Target, a carbonic anhydrase from a ray-finned fish (Actinopteri): MDSFNLGTLLLCFFLRWIDGADADSHWTYKDMAQWSKSFPDCGGVWQSPIDVETSALHHDPSLMPVKVVGYHKPGHDPFTLSNNGHTVKMSLPAWQLGGLPWKFTAVQLHFHCGRDWDGSGGLAGGSEHTVDGRRSAAELHVVHYNSDLYPNVSVAQSQRDGLAVLGVLIETGDDNNSAYENIFKYLEFIKYAGQQMPIPSFNVRSLLPTDLGRYFRYNGSLTTPPCYQSVLWTVFAEKVTVSRTQVRT

Starting design, a minibinder of 67 residues: MTAEEKLEEAYVQAFKRAIAKLPDDREILLDVERRFMRIIAPANSDNQAFLDRLEKRLLEAIEEKLR

Modelled complex:
Amino acid sequence: MDSFNLGTLLLCFFLRWIDGADADSHWTYKDMAQWSKSFPDCGGVWQSPIDVETSALHHDPSLMPVKVVGYHKPGHDPFTLSNNGHTVKMSLPAWQLGGLPWKFTAVQLHFHCGRDWDGSGGLAGGSEHTVDGRRSAAELHVVHYNSDLYPNVSVAQSQRDGLAVLGVLIETGDDNNSAYENIFKYLEFIKYAGQQMPIPSFNVRSLLPTDLGRYFRYNGSLTTPPCYQSVLWTVFAEKVTVSRTQVRT
Amino acid sequence: MTAEEKLEEAYVQAFKRAIAKLPDDREILLDVERRFMRIIAPANSDNQAFLDRLEKRLLEAIEEKLR
């Protein structure tokens, strides 16, 4: 068994494991009910994630396909993959996100994959967003800040119209997804909070679904503290498939 | 520092942190070193001098950990 398959086999175990390890922040998923005491926006009315009820959606013909600029040709510089004690995160070059009312600039991407065995919490079993009550195996978030209005993500993140996040729902299938292998094969070297590693750059557009024109759009929040209610969410309707080995074990 | 030197330092630090919590067992640490080099070598395959220098530093990090 090569190291790539072993690292891929452990994604959801890895994400659940790092949540239980020493974090470099002052919160955990175990204390979600207390988040609003230290992070007031976590008690706000525009919270994410949500369950998307497809029967309650309104079709908006003014919405344009999402346009990503730079994703497919990342340049020569390596990406930095890091473990922040809550998720694995990858910093992104200042690529552009279009098809929205403002231009947004990429910052980072990260993953979510279930927190609780046997469903005792809201995130048990995979993705944060659900569709008609159904949870996917995992979820990718690609974070951007409003570069038309704000000079950087630190300013933008707490501001009205400050962030745009792309959500990709991840399912299991029979075949390995080679695009996701570009990240998953390195996880064994960043097992503990605070670890990071350079990885070769790759076509990040390949992590997104083929159809960027069909999505759910709403105004919400970051899904973890500080829970800023600054996020224009785009959750793609098309799901991405990775192998069962890449996600579960 | 050059871009190459920055990359070399980043890999060395990533490796040191990866082995820090492993047992002080030479065979285990050498297995990790081989897997580390196997994963990073393809992206650097046109720069053998870099790979040779990096591996030397990783092996030195193992010896430092073992005392």
């Amino acid at each position: 068994m090569d190291s790539f398959n072993l690292g891929t086999l452990l994604l959801c175990f890895f994400l659940r494991w790092i949540d239980g390890a020493d974090a470099d922040s002052h919160w955990t998923y175990k204390d979600m009910a207390q988040w609003s005491k230290s992070f007031p926006d976590c008690g706000g009315v525009w919270q994410s994630p949500i369950d998307v009820e497809t029967s309650a959606l309104h079709h908006d013909p003014s919405l344009m396909p999402v346009k990503v600029v730079g994703y497919h040709k990342p340049g020569h510089d390596p990406f930095t993959l890091s473990n922040n004690g809550h998720t694995v995160k990858m910093s992104l070059p200042a690529w552009q996100l279009g098809g929205l009312p403002w231009k947004f600039t990429a910052v980072q991407l990260h993953f979510h994959c279930g927190r609780d065995w046997d469903g005792s919490g809201g995130l048990a079993g995979g993705s944060e967003h659900t569709v008609d009550g159904r949870r996917s195996a995992a979820e990718l978030h690609v974070v951007h800040y409003n570069s038309d209005l704000y000079p950087n993500v630190s300013v933008a993140q707490s501001q009205r119209d400050g962030l745009a996040v792309l959500g990709v729902l991840i399912e299991t299938g029979d075949d390995n997804n080679s695009a996701y292998e570009n990240i998953f094969k390195y996880l064994e070297f960043i097992k503990y909070a605070g670890q990071q590693m350079p990885i070769p750059s790759f076509n990040v557009r390949s992590l997104l679904p083929t159809d960027l024109g069909r999505y759910f759009r709403y105004n919400g929040s970051l899904t973890t503290p500080p829970c800023y209610q600054s996020v224009l969410w785009t959750v793609f309707a098309e799901k991405v498939t990775v192998s069962r080995t890449q996600v579960r074990t | 520092m050059t871009a190459e030197e920055k990359l070399e330092e980043a890999y060395v630090q990533a490796f040191k942190r990866a082995i820090a919590k492993l047992p002080d067992d030479r065979e285990i640490l050498l297995d990790v070193e081989r897997r580390f080099m196997r994963i990073i070598a393809p992206a650097n395959s046109d720069n053998q001098a870099f790979l040779d220098r990096l591996e030397k530093r990783l092996l030195e990090a193992i010896e430092e950990k073992l005392r």

The site spanned a target helix bearing Lys185, Tyr186, Glu188 and Phe189, the loop after it, and a strand running from Gln195 to Ile199. The binder's first helix lay mainly along the strand, while its second covered the target helix and reached Met197 and Pro200. All structures and outcomes were computed rather than measured, with each change in binding taken from how a structure prediction model rated that mutant's interface.

The first mutant changed binder Ile39 to Ala in the second helix, where the isoleucine had rested against target Tyr186 and Phe189. Predicted affinity was much higher than for the starting design, and this mutant became the running best. Ala39 no longer reached Phe189, but it stayed against Tyr186 and gained a backbone hydrogen bond with it. The smaller side chain probably let the helix settle close enough for that bond to form.

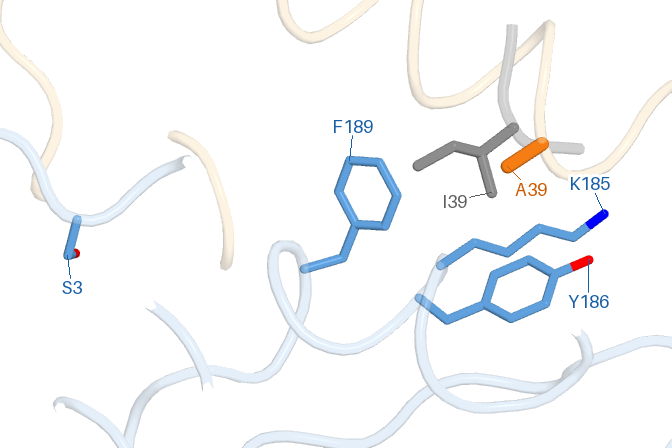
Binder Ile39 to Ala, with the old side chain in gray, the new one in orange, and target residues including Lys185, Tyr186 and Phe189 in blue. In every panel, a dashed line is a polar contact in that particular model; the text counts only contacts that most of the models share.

Next came binder Val32 to Trp, at a second-helix position that touched target Phe189. The substitution sharply lowered predicted affinity and was dropped. The model could not place this binder with confidence, so no new contacts could be read. A bulky indole may not have fitted the space that valine occupied.

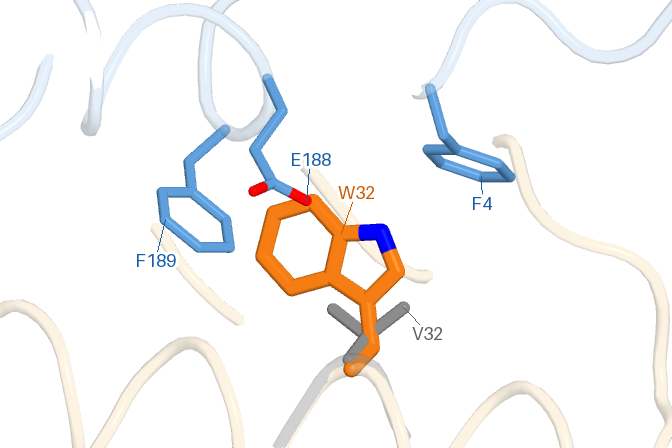
Binder Val32 to Trp, laid onto the earlier design's pose, near target Glu188 and Phe189.

In the first helix, binder Ala10 to Pro replaced a small residue lying against target Pro198. Predicted affinity fell far below that of the running best. Pro10 still touched Pro198, and binder Ala39 gained a backbone hydrogen bond with target Lys185. However, binder Leu7 lost target Pro78 and Pro198, and binder Tyr11 lost target Met197. Proline lacks the amide hydrogen that a helix uses for bonding, so it likely distorted this stretch and drew its neighbors off the target.

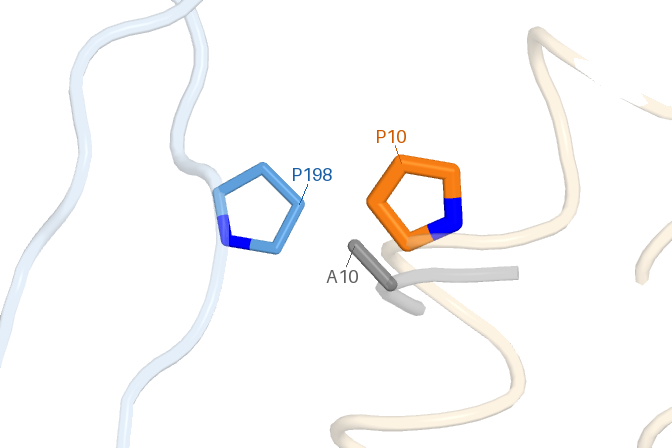
Binder Ala10 to Pro beside target Pro198.

One turn along, binder Ala14 to Gly removed the methyl group that met target Met197. The result was a much lower predicted affinity. Gly14 lost Met197 and only grazed target Gln196. The substitution probably cost both a small hydrophobic contact and some helix stability, since glycine makes a backbone more flexible.

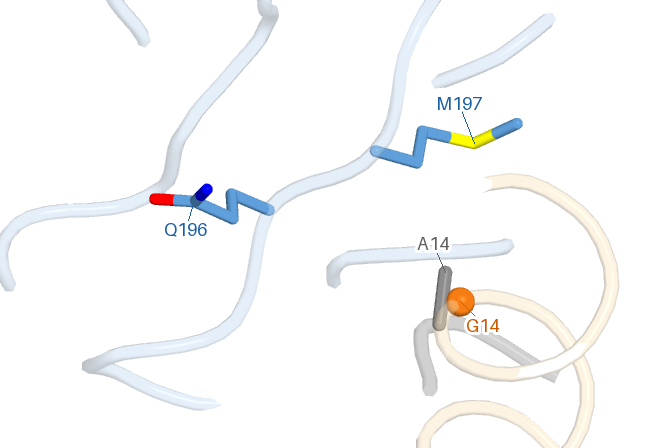
Binder Ala14 to Gly with target Gln196 and Met197.

Binder Phe36 to Met was combined with Ala39 to Ile. From the second helix, Phe36 had bridged target Phe189 and Met197, while Ala39 had its contact and hydrogen bond with target Tyr186. Predicted affinity dropped steeply, and no reliable binding pose emerged. Restoring isoleucine undid the earlier gain and could have accounted for the drop, which left the effect of methionine unknown.

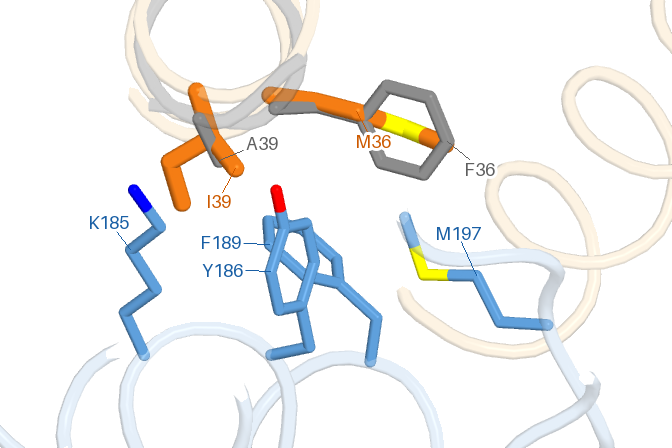
Binder Phe36 to Met and Ala39 to Ile among target Lys185, Tyr186, Phe189 and Met197.

The loop between the binder's first two helices received Lys21 to Arg and Leu22 to Glu. Lys21 had lain against target Tyr192, and Leu22 had made no consistent contact with the target. The pair gave a higher predicted affinity and joined Ala39 in the running best. Arg21 kept the Tyr192 contact, while Glu22 formed a salt bridge with target Lys191. That new charge pair was a plausible source of the gain, although neither substitution was tested alone.

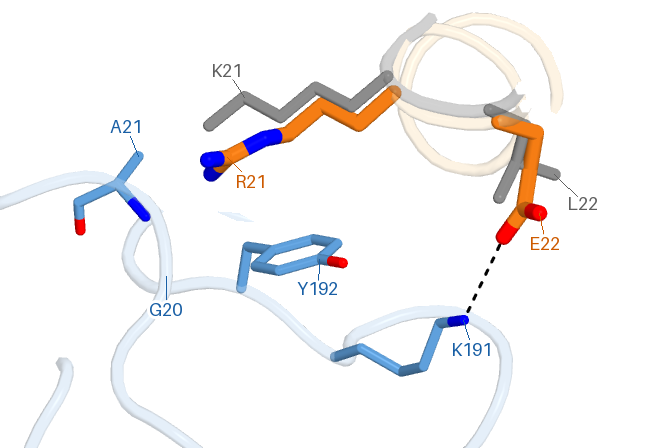
Binder Lys21 to Arg and Leu22 to Glu near target Lys191 and Tyr192, with the old binder laid onto the new pose.

The following mutant carried binder Tyr11 to Asn and Arg35 to Tyr. Tyr11, in the first helix, had covered target Met197 and Pro198, and Arg35, in the second, had formed a salt bridge with target Glu188. Predicted affinity was far lower, and the binder's placement was uncertain. Asparagine offers much less nonpolar surface than an aromatic ring, and tyrosine has no positive charge to pair with glutamate, so either substitution or both could have been responsible.

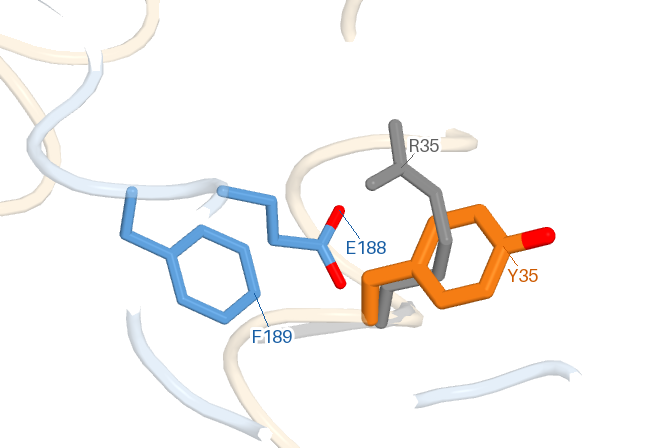
Binder Arg35 to Tyr from the double mutant, laid onto the earlier design's pose, near target Glu188 and Phe189.

Binder Val32 to Ala and Ala39 to Pro were then made together. Val32 had touched target Phe189, and Ala39 had sat against target Tyr186. This mutant came out much lower in predicted affinity. Ala32 scarcely reached Phe189, while Pro39 contacted target Lys185 and Tyr186 without the backbone hydrogen bond. Thinner packing at one position and a strained helix at the other were both plausible, and their effects could not be separated.

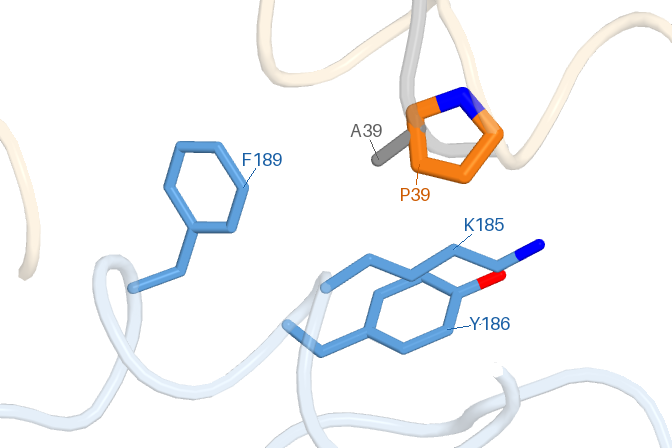
Binder Ala39 to Pro with target Lys185, Tyr186 and Phe189.

Binder Ala39 to Leu, made alone, put a larger hydrophobic side chain at the position hydrogen-bonded to target Tyr186. A large fall in predicted affinity followed. Leu39 touched more of the target, reaching Lys185, Tyr186 and Phe189, but the backbone hydrogen bond was gone. Because leucine suits helices well, its bulk was the likelier problem, holding the binder away from the target helix.

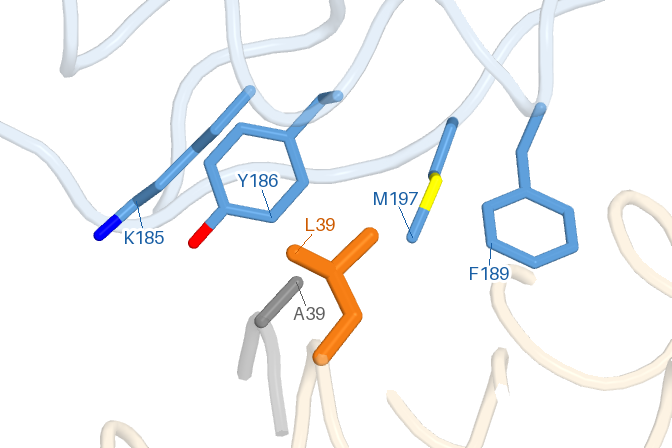
Binder Ala39 to Leu among target Lys185, Tyr186, Phe189 and Met197.

Binder Arg35 to Tyr was next made by itself, replacing the salt-bridge partner of target Glu188. Predicted affinity was much lower, and the model found no dependable pose. This substitution was therefore enough to cause a large loss with binder Tyr11 still in place, probably because it removed the charge pair.

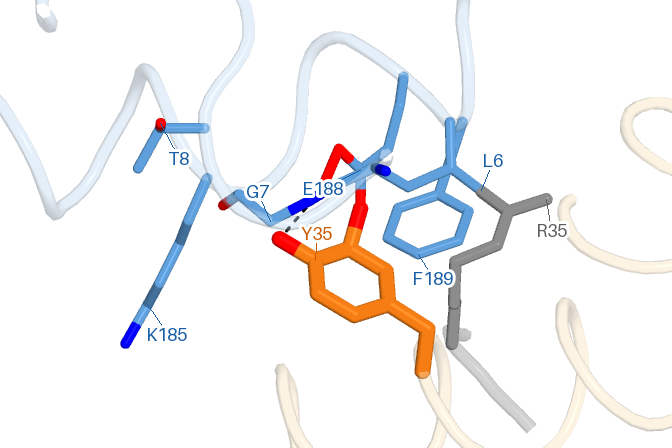
Binder Arg35 to Tyr with target residues including Lys185, Glu188 and Phe189.

Binder Ala39 to Ile returned the starting residue to the spot where alanine met target Tyr186, this time with Arg21 and Glu22 present. It lowered predicted affinity greatly. Ile39 contacted target Tyr186 and Phe189 but lacked the backbone hydrogen bond, and binder Ala18 in the first helix lost its contact with Phe189. As with leucine, the extra bulk seemed to act as a wedge, here affecting the neighboring helix too.

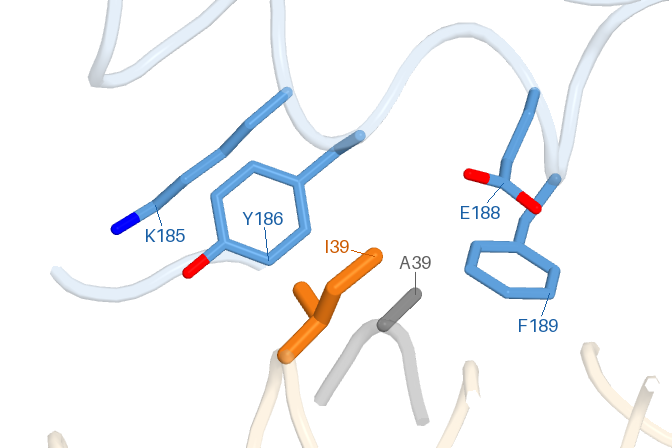
Binder Ala39 to Ile beside target Lys185, Tyr186, Glu188 and Phe189.

Binder Arg35 to Trp exchanged the arginine paired with target Glu188 for a large aromatic residue. Predicted affinity ended far beneath that of the running best. The pose was too uncertain to assign contacts. Taken with the tyrosine result, this suggested that ring surface could not stand in for a flexible, positively charged side chain here.

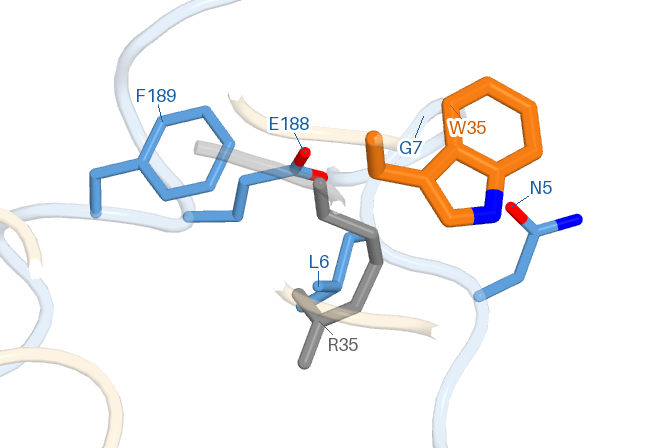
Binder Arg35 to Trp with target residues including Glu188 and Phe189.

Another second-helix mutant paired binder Phe36 to Gln with Ile40 to Met. Phe36 had packed against target Phe189 and Met197, whereas Ile40 had only brushed target Tyr186 and Met197. Together they gave a much lower predicted affinity, with no trustworthy placement of the binder. Putting a polar amide on a hydrophobic patch was a likely cause, though a contribution from Met40 could not be excluded.

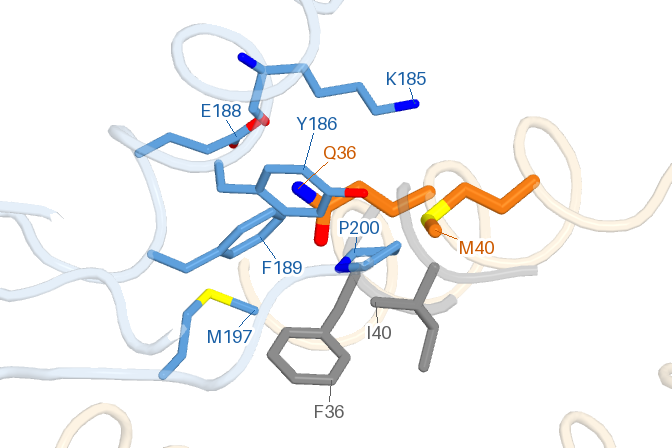
Binder Phe36 to Gln and Ile40 to Met, laid onto the earlier design's pose, near target Tyr186, Phe189 and Met197.

Binder Arg17 to Ser shortened a first-helix residue that had a backbone hydrogen bond with target Gln195. Predicted affinity was higher, and Ser17 was carried into the running best. The serine kept the backbone bond and added a further hydrogen bond to Gln195. Its hydroxyl, held close to the helix, was probably better placed for that partner than the distant tip of arginine.

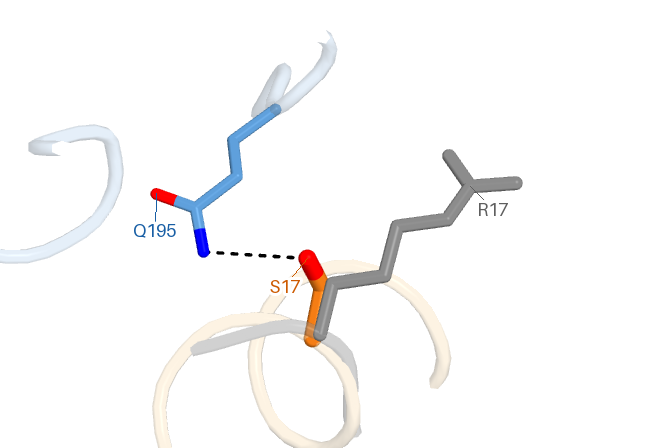
Binder Arg17 to Ser beside target Gln195.

Binder Ala14 to Met was made alongside Arg35 to His. Ala14 had touched target Met197, and Arg35 had both paired with target Glu188 and leaned on Phe189. Predicted affinity was lower, so neither was kept. The binder shifted, with Met14 against target Gln196 and His35 against target Tyr186 and Phe189, without the salt bridge. Binder Val32 gained contact with target Phe189, and binder Phe36 with target Pro198. Meanwhile binder Leu7 and Ala10 lost Pro198, Leu7 also lost target Pro78, and binder Arg38 came near the like charge of target Lys185. The lost contacts and possible repulsion seemed to outweigh the new packing, but the loss could not be assigned to either substitution.

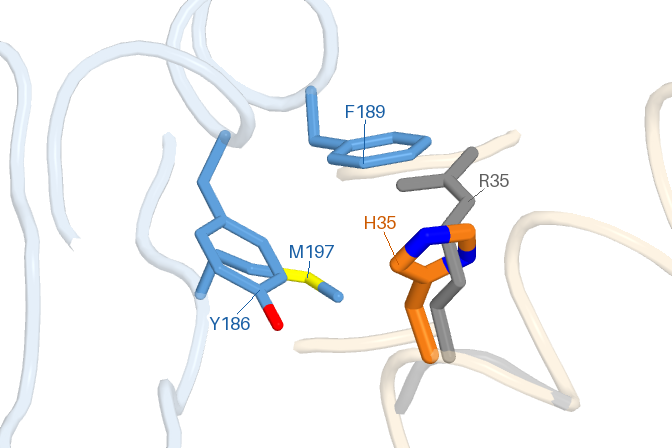
Binder Arg35 to His near target Tyr186, Phe189 and Met197, with the old binder laid onto the new pose.

Binder Phe36 to Tyr added a hydroxyl to the ring spanning target Phe189 and Met197. Predicted affinity was essentially unchanged, and the running best retained phenylalanine. Tyr36 touched the same target residues, which suggested that the ring supplied the useful packing and the hydroxyl was merely tolerated.

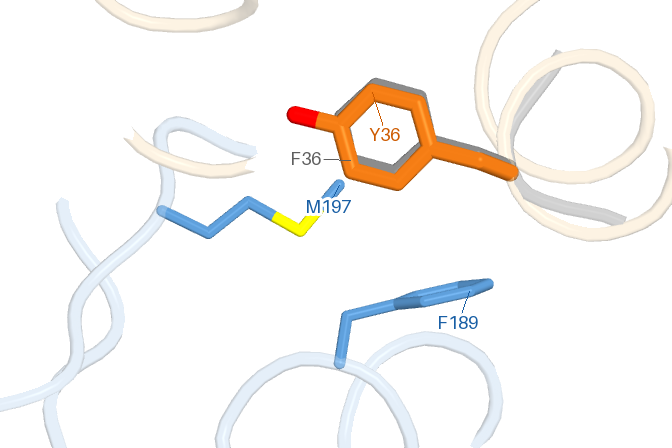
Binder Phe36 to Tyr with target Phe189 and Met197.

The best design overall combined binder Arg17 to Ser, Lys21 to Arg, Leu22 to Glu and Ile39 to Ala. Its predicted affinity was much higher than that of the starting design, and its interface was modelled with confidence.

Final sequence: MTAEEKLEEAYVQAFKSAIAREPDDREILLDVERRFMRAIAPANSDNQAFLDRLEKRLLEAIEEKLR

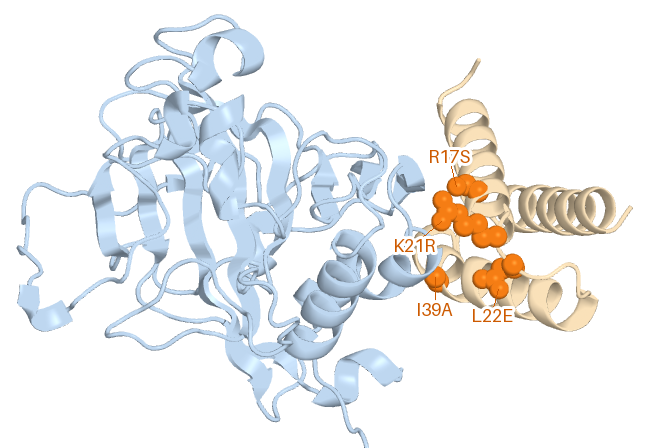
The whole final complex, with the target in pale blue, the binder in pale orange, and the side chains that differ from the start as orange spheres.

Against this target, the predictions favored a binder that fitted closely over the hydrophobic surface of target Tyr186, Phe189, Met197 and Pro198. On the binder's second helix, that meant alanine at position 39, allowing a backbone hydrogen bond with Tyr186, and an aromatic ring at 36, either Phe or Tyr, across Phe189 and Met197. Valine remained the preferred residue at 32. On the first helix, binder Leu7, Ala10, Tyr11 and Ala14 covered the target strand, and Ala18 met target Phe189.

Around that core, the predictions favored matched polar partners: binder Arg35 for target Glu188, binder Ser17 for target Gln195, and binder Arg21 and Glu22, tested only together, for target Tyr192 and Lys191. They argued against leucine or isoleucine at binder position 39, tryptophan at 32, aromatic replacements for Arg35, and proline or glycine in the contacting helices. At position 39 especially, touching more of the target appeared to count for less than letting the helix sit close.